User: What are the target and the starting design, and how do they sit together?

Kazal domain protein from the FCB group: MYLFCFTTLLGCTSNDEKVTKGCIDPNLIDENAICTEEYFPVCGCDGIVYSNACKASSAGVISYSDGICD

Starting antibody Fv: VH: QVQLVQSGGEVKKPGASVKVSCKASGYTFTNVLISWVRQAPGQGLEWMGWISDLGGAAKYAQKVQGRVSMTIDTHTSTANMELRSLRSDDTAVYYCAKYNLPTPENPYVKPMVVWGQGTTVTVSS VL: DVVMTQSPLSLPVTLGQPASISCRSSQSLLDSNGIHKLSWFQQRPGQSPRRLIYKASNRDSGVPDRFSGSGSGTDFTLKISRVEAEDVGVYYCMQLVSYPWTFGGGTKVEIK

In silico complex, binder last:
């Protein structure tokens, strides 16, 4: 957490969070997750409709919104 | 081109029920969401709810909750919307609209919405 | 409920001239993915609605490039760069960010 802007401009833009390269974070994938089969669809940041938030999270999706991808 | 064909217009009395059907030709109802929208005479569009073949689940607008049932049958490619306890302010053209859902099992679907031709429901005493 | 307010209610335009339709929402339409869940629909006289724009600015398949959408947050615009006779009809914005999904009141485009 000490990449704050010490004299280099390259470090100033991302001080709090690790920037992931994409929507899927491999460290968030949980192959053993047990999710309900209830259909409360979410739209993942990958543009994929997941049946529910648990399934999106277990696939490694870092953000999702309620509802479908239109 | 995919088309949705809806059932014919109906005239009903207050308190009755109506069932509007929506049938696809040229594709199946898999990985889809069927949205129902109505339009009262001379008015704008009002969302009523949706049903998806994924999980057989439906979501209803609060205004019609308790009076509406939606079903989807993938074998016949038919969706149905039933509205019960009809009132005069339910007089409208009822549309079905199909959304394709990109899913983990089929992620490469084209984003498109196809509308049925509309079904006029008239509720009068 | 998210209230969608369109202006103007009626928009007479000259053939070949541009048209601009405004849609304002009572709350932000930005979802948690950074996507504006705002669609534009066209309803020609006597016809079903047809989607023109999704995600605020993406043209649907088969929609002419004279149609464009823009905006962010609570303020959105549909533009027709050169109005053609076939563009007569009522235009609706719709939000899909929260339930119930809601439409604007419509803007009637007519040739003067």
């Amino acid at each position: 957490m000490y990449l704050f802007c010490f004299t280099t401009l390259l470090g100033c833009t991302s001080n709090d969070e690790k920037v992931t390269k994409g929507c899927i974070d491999p460290n968030l994938i949980d192959e053993n997750a047990i999710c309900t089969e209830e259909y409360f669809p979410v739209c993942g940041c990958d543009g994929i409709v997941y049946s529910n938030a648990c399934k999106a999270s277990s696939a490694g999706v870092i953000s999702y919104s309620d509802g479908i991808c239109d | 081109q995919v088309q949705l064909v809806q059932s014919g217009g109906e005239v009903k009395k207050p308190g009755a029920s109506v069932k509007v059907s929506c049938k696809a030709s040229g594709y199946t109802f898999t990985n889809v969401l069927i949205s129902w929208v109505r339009q009262a005479p001379g008015q704008g569009l009002e969302w009523m709810g949706w049903i998806s073949d994924l999980g057989g689940a439906a979501k209803y607008a609060q205004k019609v909750q308790g009076r509406v049932s939606m079903t989807i049958d993938t074998h016949t490619s038919t969706a149905n919307m039933e509205l019960r306890s009809l009132r005069s302010d339910d007089t409208a053209v009822y549309y079905c609209a199909k959304y394709n859902l990109p899913t983990p099992e089929n992620p490469y679907v084209k984003p498109m919405v196809v509308w049925g031709q509309g079904t006029t429901v008239t509720v009068s005493s | 409920d998210v209230v969608m307010t369109q202006s103007p209610l009626s928009l007479p335009v000259t053939l070949g001239q541009p048209a601009s339709i405004s849609c304002r929402s009572s709350q932000s339409l930005l979802d948690s993915n950074g996507i504006h869940k705002l669609s534009w629909f066209q309803q020609r006289p006597g016809q079903s609605p047809r989607r023109l724009i999704y995600k605020a600015s993406n043209r649907d398949s088969g929609v002419p490039d004279r149609f464009s959408g823009s905006g962010s947050g609570t303020d959105f615009t549909l533009k027709i760069s050169r109005v053609e006779a076939e563009d007569v009809g009522v235009y609706y914005c719709m939000q899909l960010v929260s339930y119930p999904w809601t439409f604007g009141g419509g803007t009637k485009v007519e040739i003067k």

Model: All structures and binding changes here are computed from predicted interfaces, not measured. Numbering runs sequentially along each chain, and binder residues are labelled heavy or light.

Heavy CDR-H2 gathers around target Tyr39, with heavy Trp50 also covering Pro41. In CDR-H3, heavy Pro102 makes a backbone-to-backbone hydrogen bond with target Val49, and heavy Pro104 rests on Ile48 and Tyr50. Heavy Leu33, Tyr99 and Leu101 and light Trp101 surround target Ile68. Light CDR-L1 supplies hydrogen bonds, mostly to target Ser63 through Asp66, while light Tyr54 and Leu96 lie against target Asp70.

User: What does the first round, heavy Pro102→Arg in CDR-H3, do?

Model: Predicted binding is weaker. Proline both hydrogen-bonds to and rests against target Val49, whereas the variant has no reliable pose, so its contacts cannot explain the drop. The starting design remains the current lead.

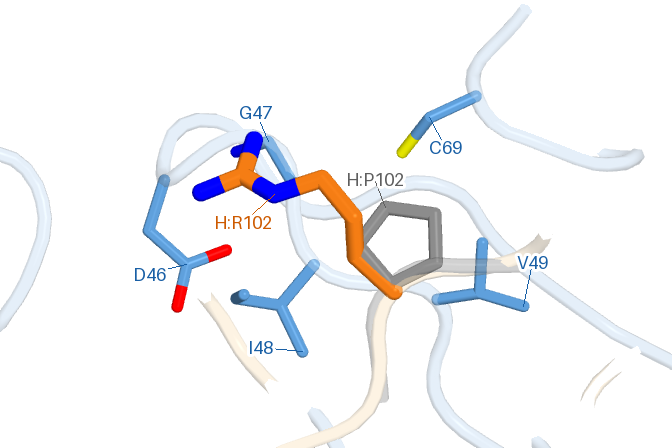
Heavy Pro102→Arg laid onto the earlier pose near target Asp46 to Val49, with the old side chain gray, the new one orange and target residues blue. Each close-up shows one of several predicted models, with close polar atoms joined by dashes; some don't hold up in repeat predictions, and the text doesn't count them.

User: And heavy Gly55→Ser, in CDR-H2?

Model: Predicted affinity rises. Glycine only grazes target Tyr39, while serine sits against it, plausibly filling a little space beside the ring. The backbone of light Ser32 also gains a hydrogen bond to target Ser63. This becomes the current lead.

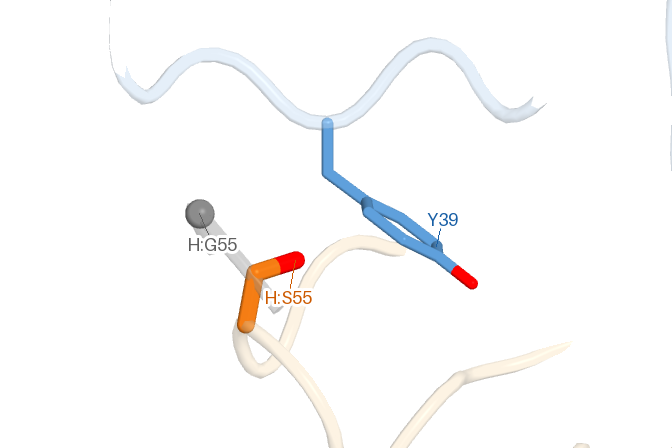
Heavy Gly55→Ser beside target Tyr39.

User: What about heavy Tyr99→Glu, in CDR-H3?

Model: It is a much poorer predicted binder and is dropped. The tyrosine ring lies against target Ile68, and with glutamate no dependable pose emerges. A charged group probably makes a bad neighbour for that hydrophobic side chain.

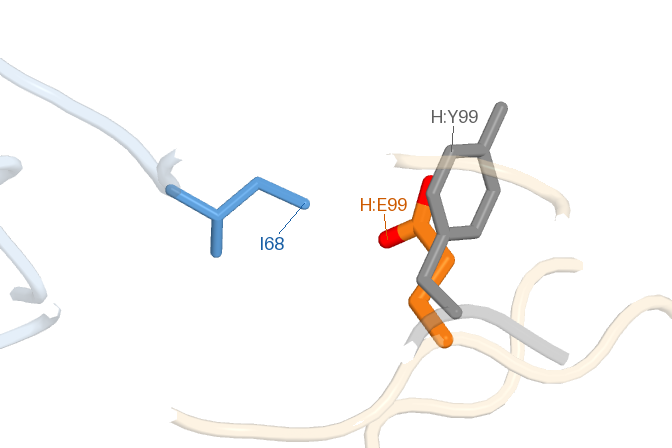
Heavy Tyr99→Glu laid onto the earlier pose, with target Ile68.

User: How does light Ile35→Asn, in CDR-L1, fare?

Model: Predicted binding is stronger, and the mutation joins the current lead. Neither residue touches the target consistently. Elsewhere, heavy Pro102 stops packing against target Val49 and light Lys37 loses its hydrogen bond to Ser65, so the contacts do not account for the gain.

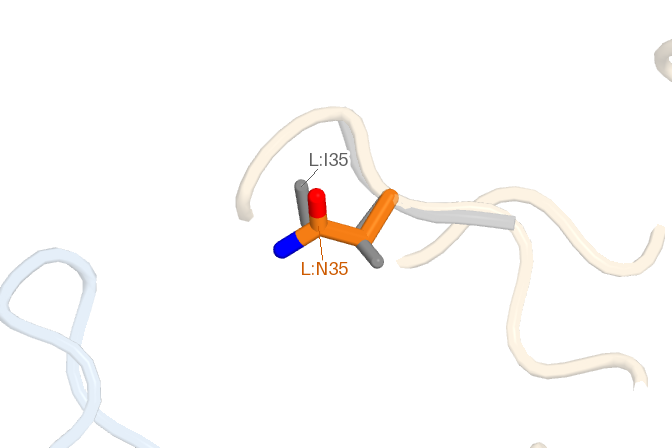
Light Ile35→Asn, with no target residue close enough to draw.

User: What happens with heavy Pro104→Ala, light Ser32→Asp and light Lys37→Arg together?

Model: Predicted affinity falls sharply, and none is kept. Proline covers target Ile48 and Tyr50, but alanine merely brushes Ile48. Light Asp32 trades packing on target Ser65 for a hydrogen bond from its own backbone. Light Arg37 keeps the bond to the Ile68 backbone and adds a salt bridge to Asp70, while light Leu96 loses touch with Asp70. The lost hydrophobic cover may matter, but no mutation is isolated.

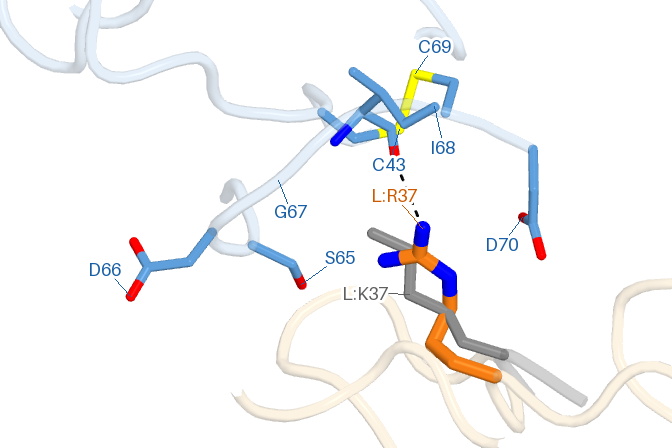
Light Lys37→Arg near target Ser65, Ile68 and Asp70.

User: What does heavy Pro102→Arg do on the current lead?

Model: This time predicted affinity rises, and it is carried forward. Arginine retains the backbone bond with target Val49, lays its long chain on Ile48 and hydrogen-bonds to the backbones of Asp46 and Gly47. These additions seem to outweigh a lost bond from heavy Ser52 to target Tyr39. The background differs from round one only by heavy Ser55 and light Asn35, so the benefit appears to depend on context.

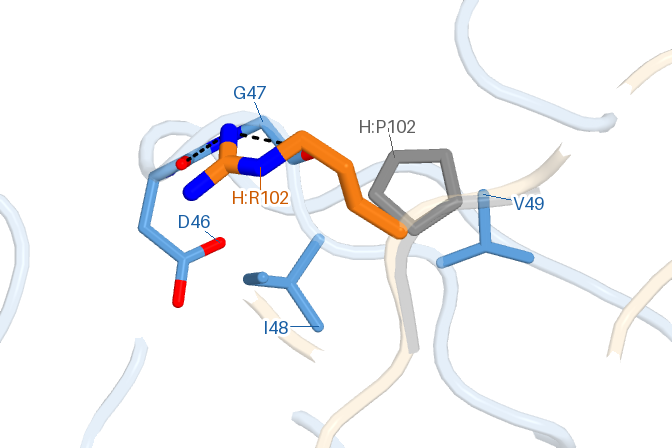
Heavy Pro102→Arg with target Asp46, Gly47, Ile48 and Val49.

User: How about heavy Leu101→Tyr with light Leu96→Lys and light Trp101→Ile, all in the CDR3 loops?

Model: The trio is a poorer predicted binder and is set aside. Heavy Tyr101 still touches target Val49 and Ile68 and adds a hydrogen bond to Tyr39. Light Lys96 replaces packing on Asp70 with a salt bridge. However, light Ile101 loses tryptophan's contact with target Ile68, and light Lys37 loses its bond to that residue's backbone. The new polar contacts may not repay a looser hold on Ile68.

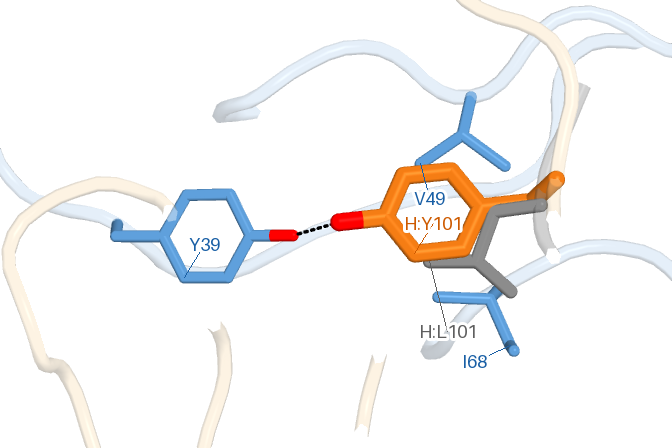
Heavy Leu101→Tyr with target Tyr39, Val49 and Ile68, the old binder laid onto the new pose.

User: And light Ser39→Pro, following the CDR-L1 loop to its end?

Model: Predicted binding weakens, so serine stays. Both residues scarcely reach target Asp70. Light Lys37 gains a hydrogen bond to target Ser65 as light Ser32 loses one to Ser63. That exchange explains little, though proline may strain the local backbone.

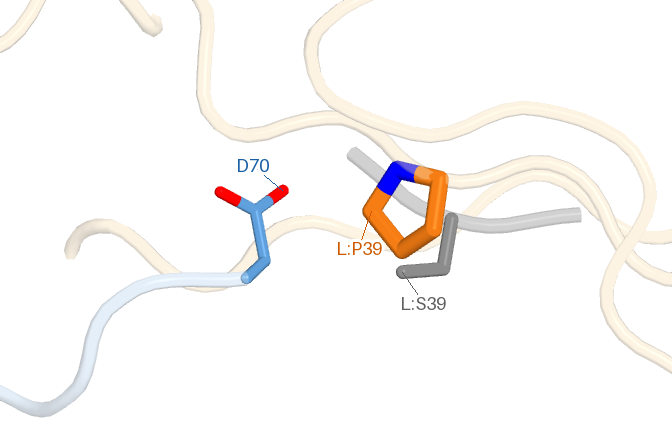
Light Ser39→Pro near target Asp70.

User: What comes of combining heavy Trp50→His, heavy Leu101→Ile and light Ser32→Asn?

Model: Predicted affinity falls a long way, and the current lead stands. Histidine loses tryptophan's contacts with target Tyr39 and Pro41, and heavy Ala57 comes off Tyr39 too. Heavy Ile101 keeps leucine's partners, Val49 and Ile68. Light Asn32 bonds to the target Tyr64 backbone instead of Ser63. The smaller ring at heavy 50 is a likely suspect, but this round cannot separate the three.

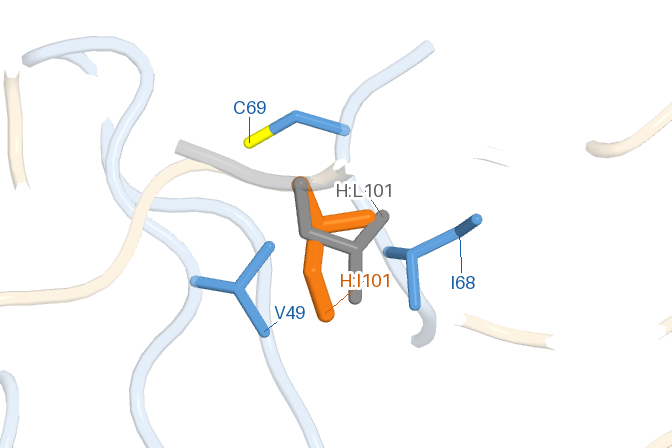
Heavy Leu101→Ile with target Val49, Ile68 and Cys69, the old binder laid onto the new pose.

User: What about light Ser39→Thr?

Model: Predicted affinity is essentially unchanged, and serine is retained. Threonine likewise just skims target Asp70. The same hydrogen bonds are exchanged as with proline, which suggests that proline's cost comes from something else, perhaps its rigidity.

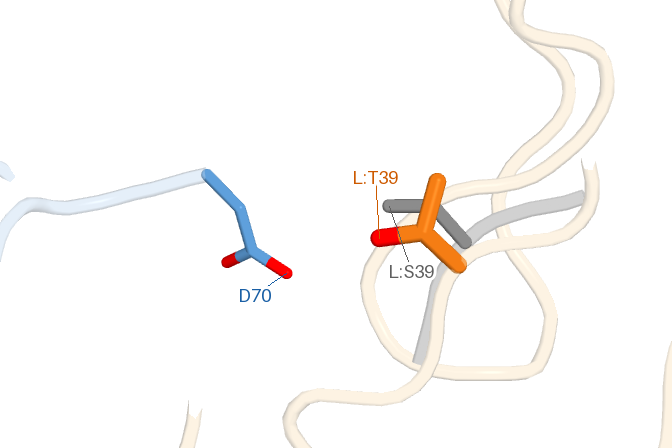
Light Ser39→Thr near target Asp70.

User: How does heavy Ala57→Met, in CDR-H2, turn out?

Model: Predicted binding is much weaker, so it is discarded. Alanine sits against target Tyr39, yet the longer methionine hardly touches it, although heavy Ser52 regains its hydrogen bond there. The spot seems to suit a small side chain.

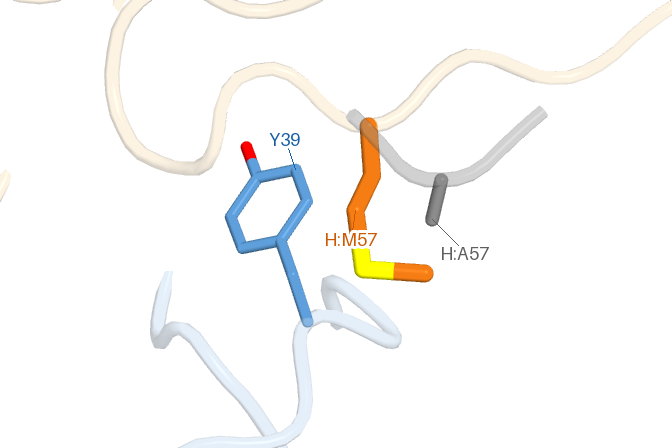
Heavy Ala57→Met beside target Tyr39.

User: And light Leu38→Arg, in CDR-L1?

Model: Predicted binding stays about level, and the current lead is unchanged. Like leucine, arginine has only glancing contact with target Asp70, and it forms no salt bridge. Small shifts at light Ser32 and Lys55 bring no net benefit.

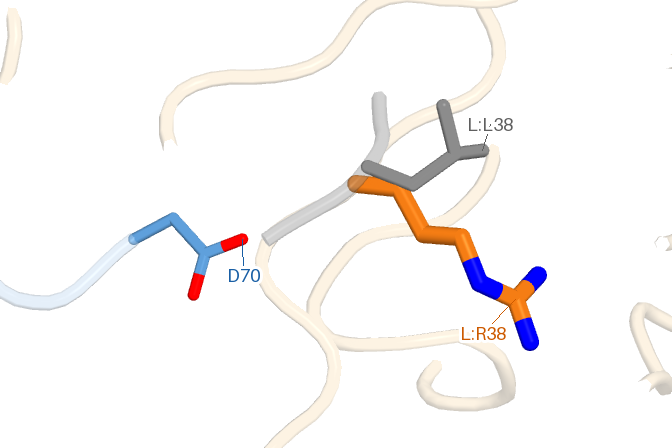
Light Leu38→Arg near target Asp70.

User: What does heavy Trp50→Phe do alone?

Model: It makes a far poorer predicted binder, and tryptophan stays. Phenylalanine has no stable contact with target Tyr39 or Pro41, and heavy Ala57 again comes off Tyr39. With histidine losing the same contacts, a single ring appears too small to span this patch.

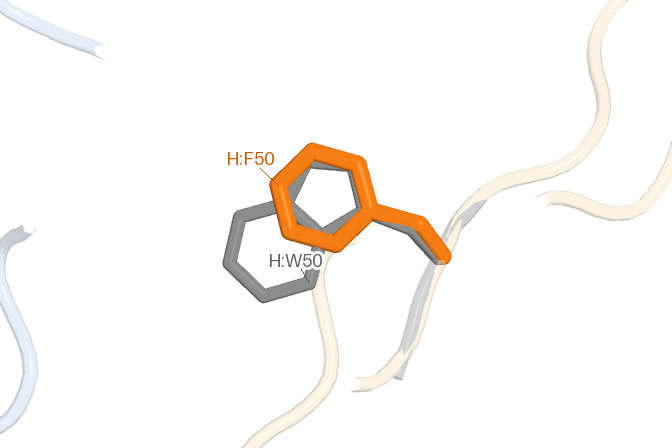
Heavy Trp50→Phe, the old binder laid onto the new pose, with no target residue close enough to draw.

User: What about heavy Arg102→Gly, light Ser32→Gln and light Tyr99→Gln?

Model: Predicted affinity falls steeply, and all three are dropped. In the current lead, heavy Arg102 engages target Asp46 through Val49, light Ser32 meets Ser63 and Ser65, and light Tyr99 grazes Gly67. The variant has no trustworthy pose to compare. Glycine removes arginine's reach and may loosen the loop, but its share of the loss is unknown.

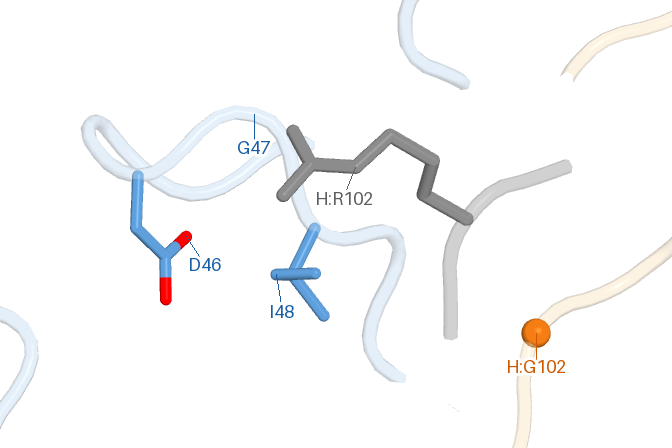
Heavy Arg102→Gly laid onto the earlier pose, with target Asp46, Gly47 and Ile48.

User: And heavy Tyr99→Trp with light Asp60→Ala and light Leu96→Ile?

Model: This is a better predicted binder and becomes the current lead. Heavy Trp99 keeps an aromatic ring on target Ile68, and light Ile96 now touches Ile68 as well as Asp70. Light position 60, in CDR-L2, makes no lasting contact either way. Light Arg51 gains a salt bridge to Asp70 and light Lys55 settles against it, while two hydrogen bonds to Ser63 disappear. Fuller enclosure of Ile68 and Asp70 could explain the gain, but the credit belongs to the set.

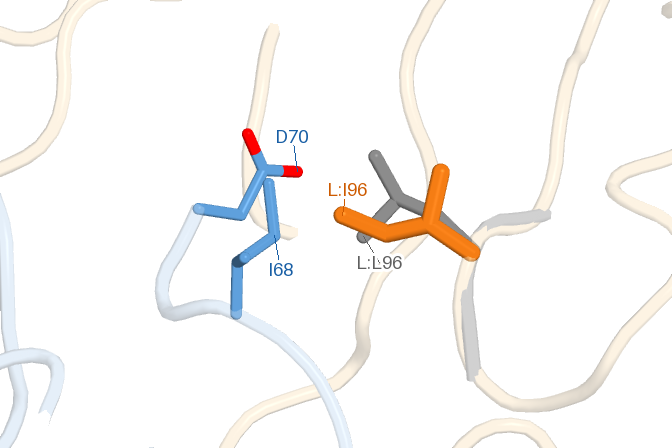
Light Leu96→Ile with target Ile68 and Asp70, the old binder laid onto the new pose.

User: How does heavy Leu101→Tyr do by itself?

Model: Predicted binding is weaker, so leucine remains. Tyrosine again keeps target Val49 and Ile68 and adds a hydrogen bond to Tyr39. The contacts do not explain the loss; perhaps the bulkier, more polar ring fits less comfortably there.

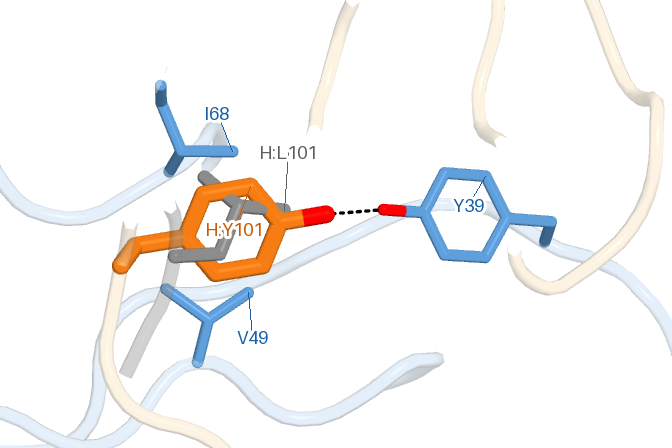
Heavy Leu101→Tyr with target Tyr39, Val49 and Ile68.

User: What about heavy Ala57→Phe, heavy Arg102→Thr and light Trp101→Phe?

Model: Predicted affinity falls heavily, and none is adopted. Heavy Phe57 still touches target Tyr39. Heavy Thr102 keeps the backbone bond with Val49 but gives up arginine's contacts with Gly47 and Ile48. Light Phe101 loses hold of target Ile68, and light Lys37 loses its bond to Ser65. Any of these mutations could contribute.

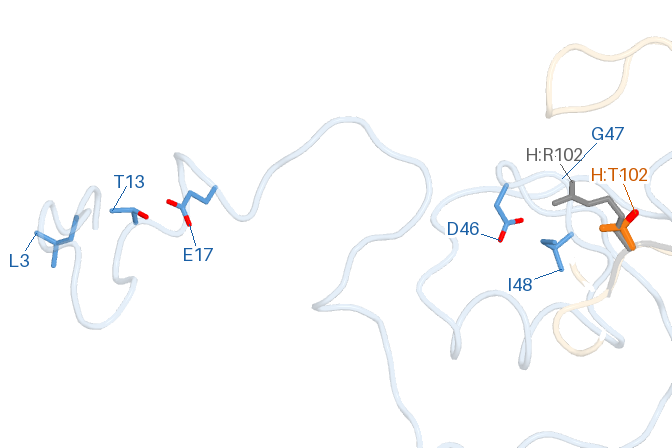
Heavy Arg102→Thr with target residues including Asp46, Gly47 and Ile48.

User: Which design is best overall?

Model: The one from round fifteen, whose predicted binding is far stronger than the starting design's, with a confidently modelled interface. It carries heavy Gly55→Ser, Tyr99→Trp and Pro102→Arg, plus light Ile35→Asn, Asp60→Ala and Leu96→Ile.

Its sequence: VH: QVQLVQSGGEVKKPGASVKVSCKASGYTFTNVLISWVRQAPGQGLEWMGWISDLSGAAKYAQKVQGRVSMTIDTHTSTANMELRSLRSDDTAVYYCAKWNLRTPENPYVKPMVVWGQGTTVTVSS VL: DVVMTQSPLSLPVTLGQPASISCRSSQSLLDSNGNHKLSWFQQRPGQSPRRLIYKASNRASGVPDRFSGSGSGTDFTLKISRVEAEDVGVYYCMQIVSYPWTFGGGTKVEIK

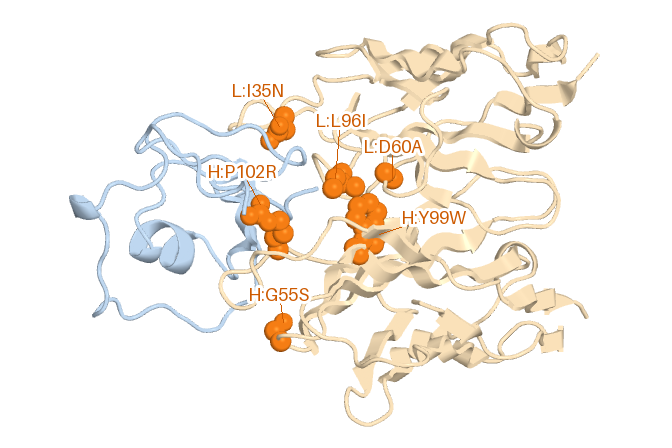
The whole final complex, target pale blue and binder pale orange, with side chains that differ from the start as orange spheres.

User: So what does this target want from a binder?

Model: At target Tyr39 and Pro41, the predictions favor tryptophan at heavy 50, accompanied by small residues: serine at heavy 55 and alanine at heavy 57. Around target Ile68, they favor a hydrophobic enclosure, with an aromatic at heavy 99, leucine at heavy 101, tryptophan at light 101 and an aliphatic residue at light 96, though the light-chain positions are only varied in combinations.

Along target Gly47 to Tyr50, the best design pairs its backbone with Val49, keeps heavy Pro104 and uses arginine at heavy 102, which helps only in the later background. Polar CDR-L1 residues hydrogen-bond to target Tyr64, Ser65 and nearby backbone, and light Arg51 pairs with Asp70.

The predictions disfavor a smaller ring at heavy 50, a long side chain at heavy 57, glutamate at heavy 99, tyrosine at heavy 101 and proline at light 39. They also argue against giving up hydrophobic packing for an extra hydrogen bond or salt bridge.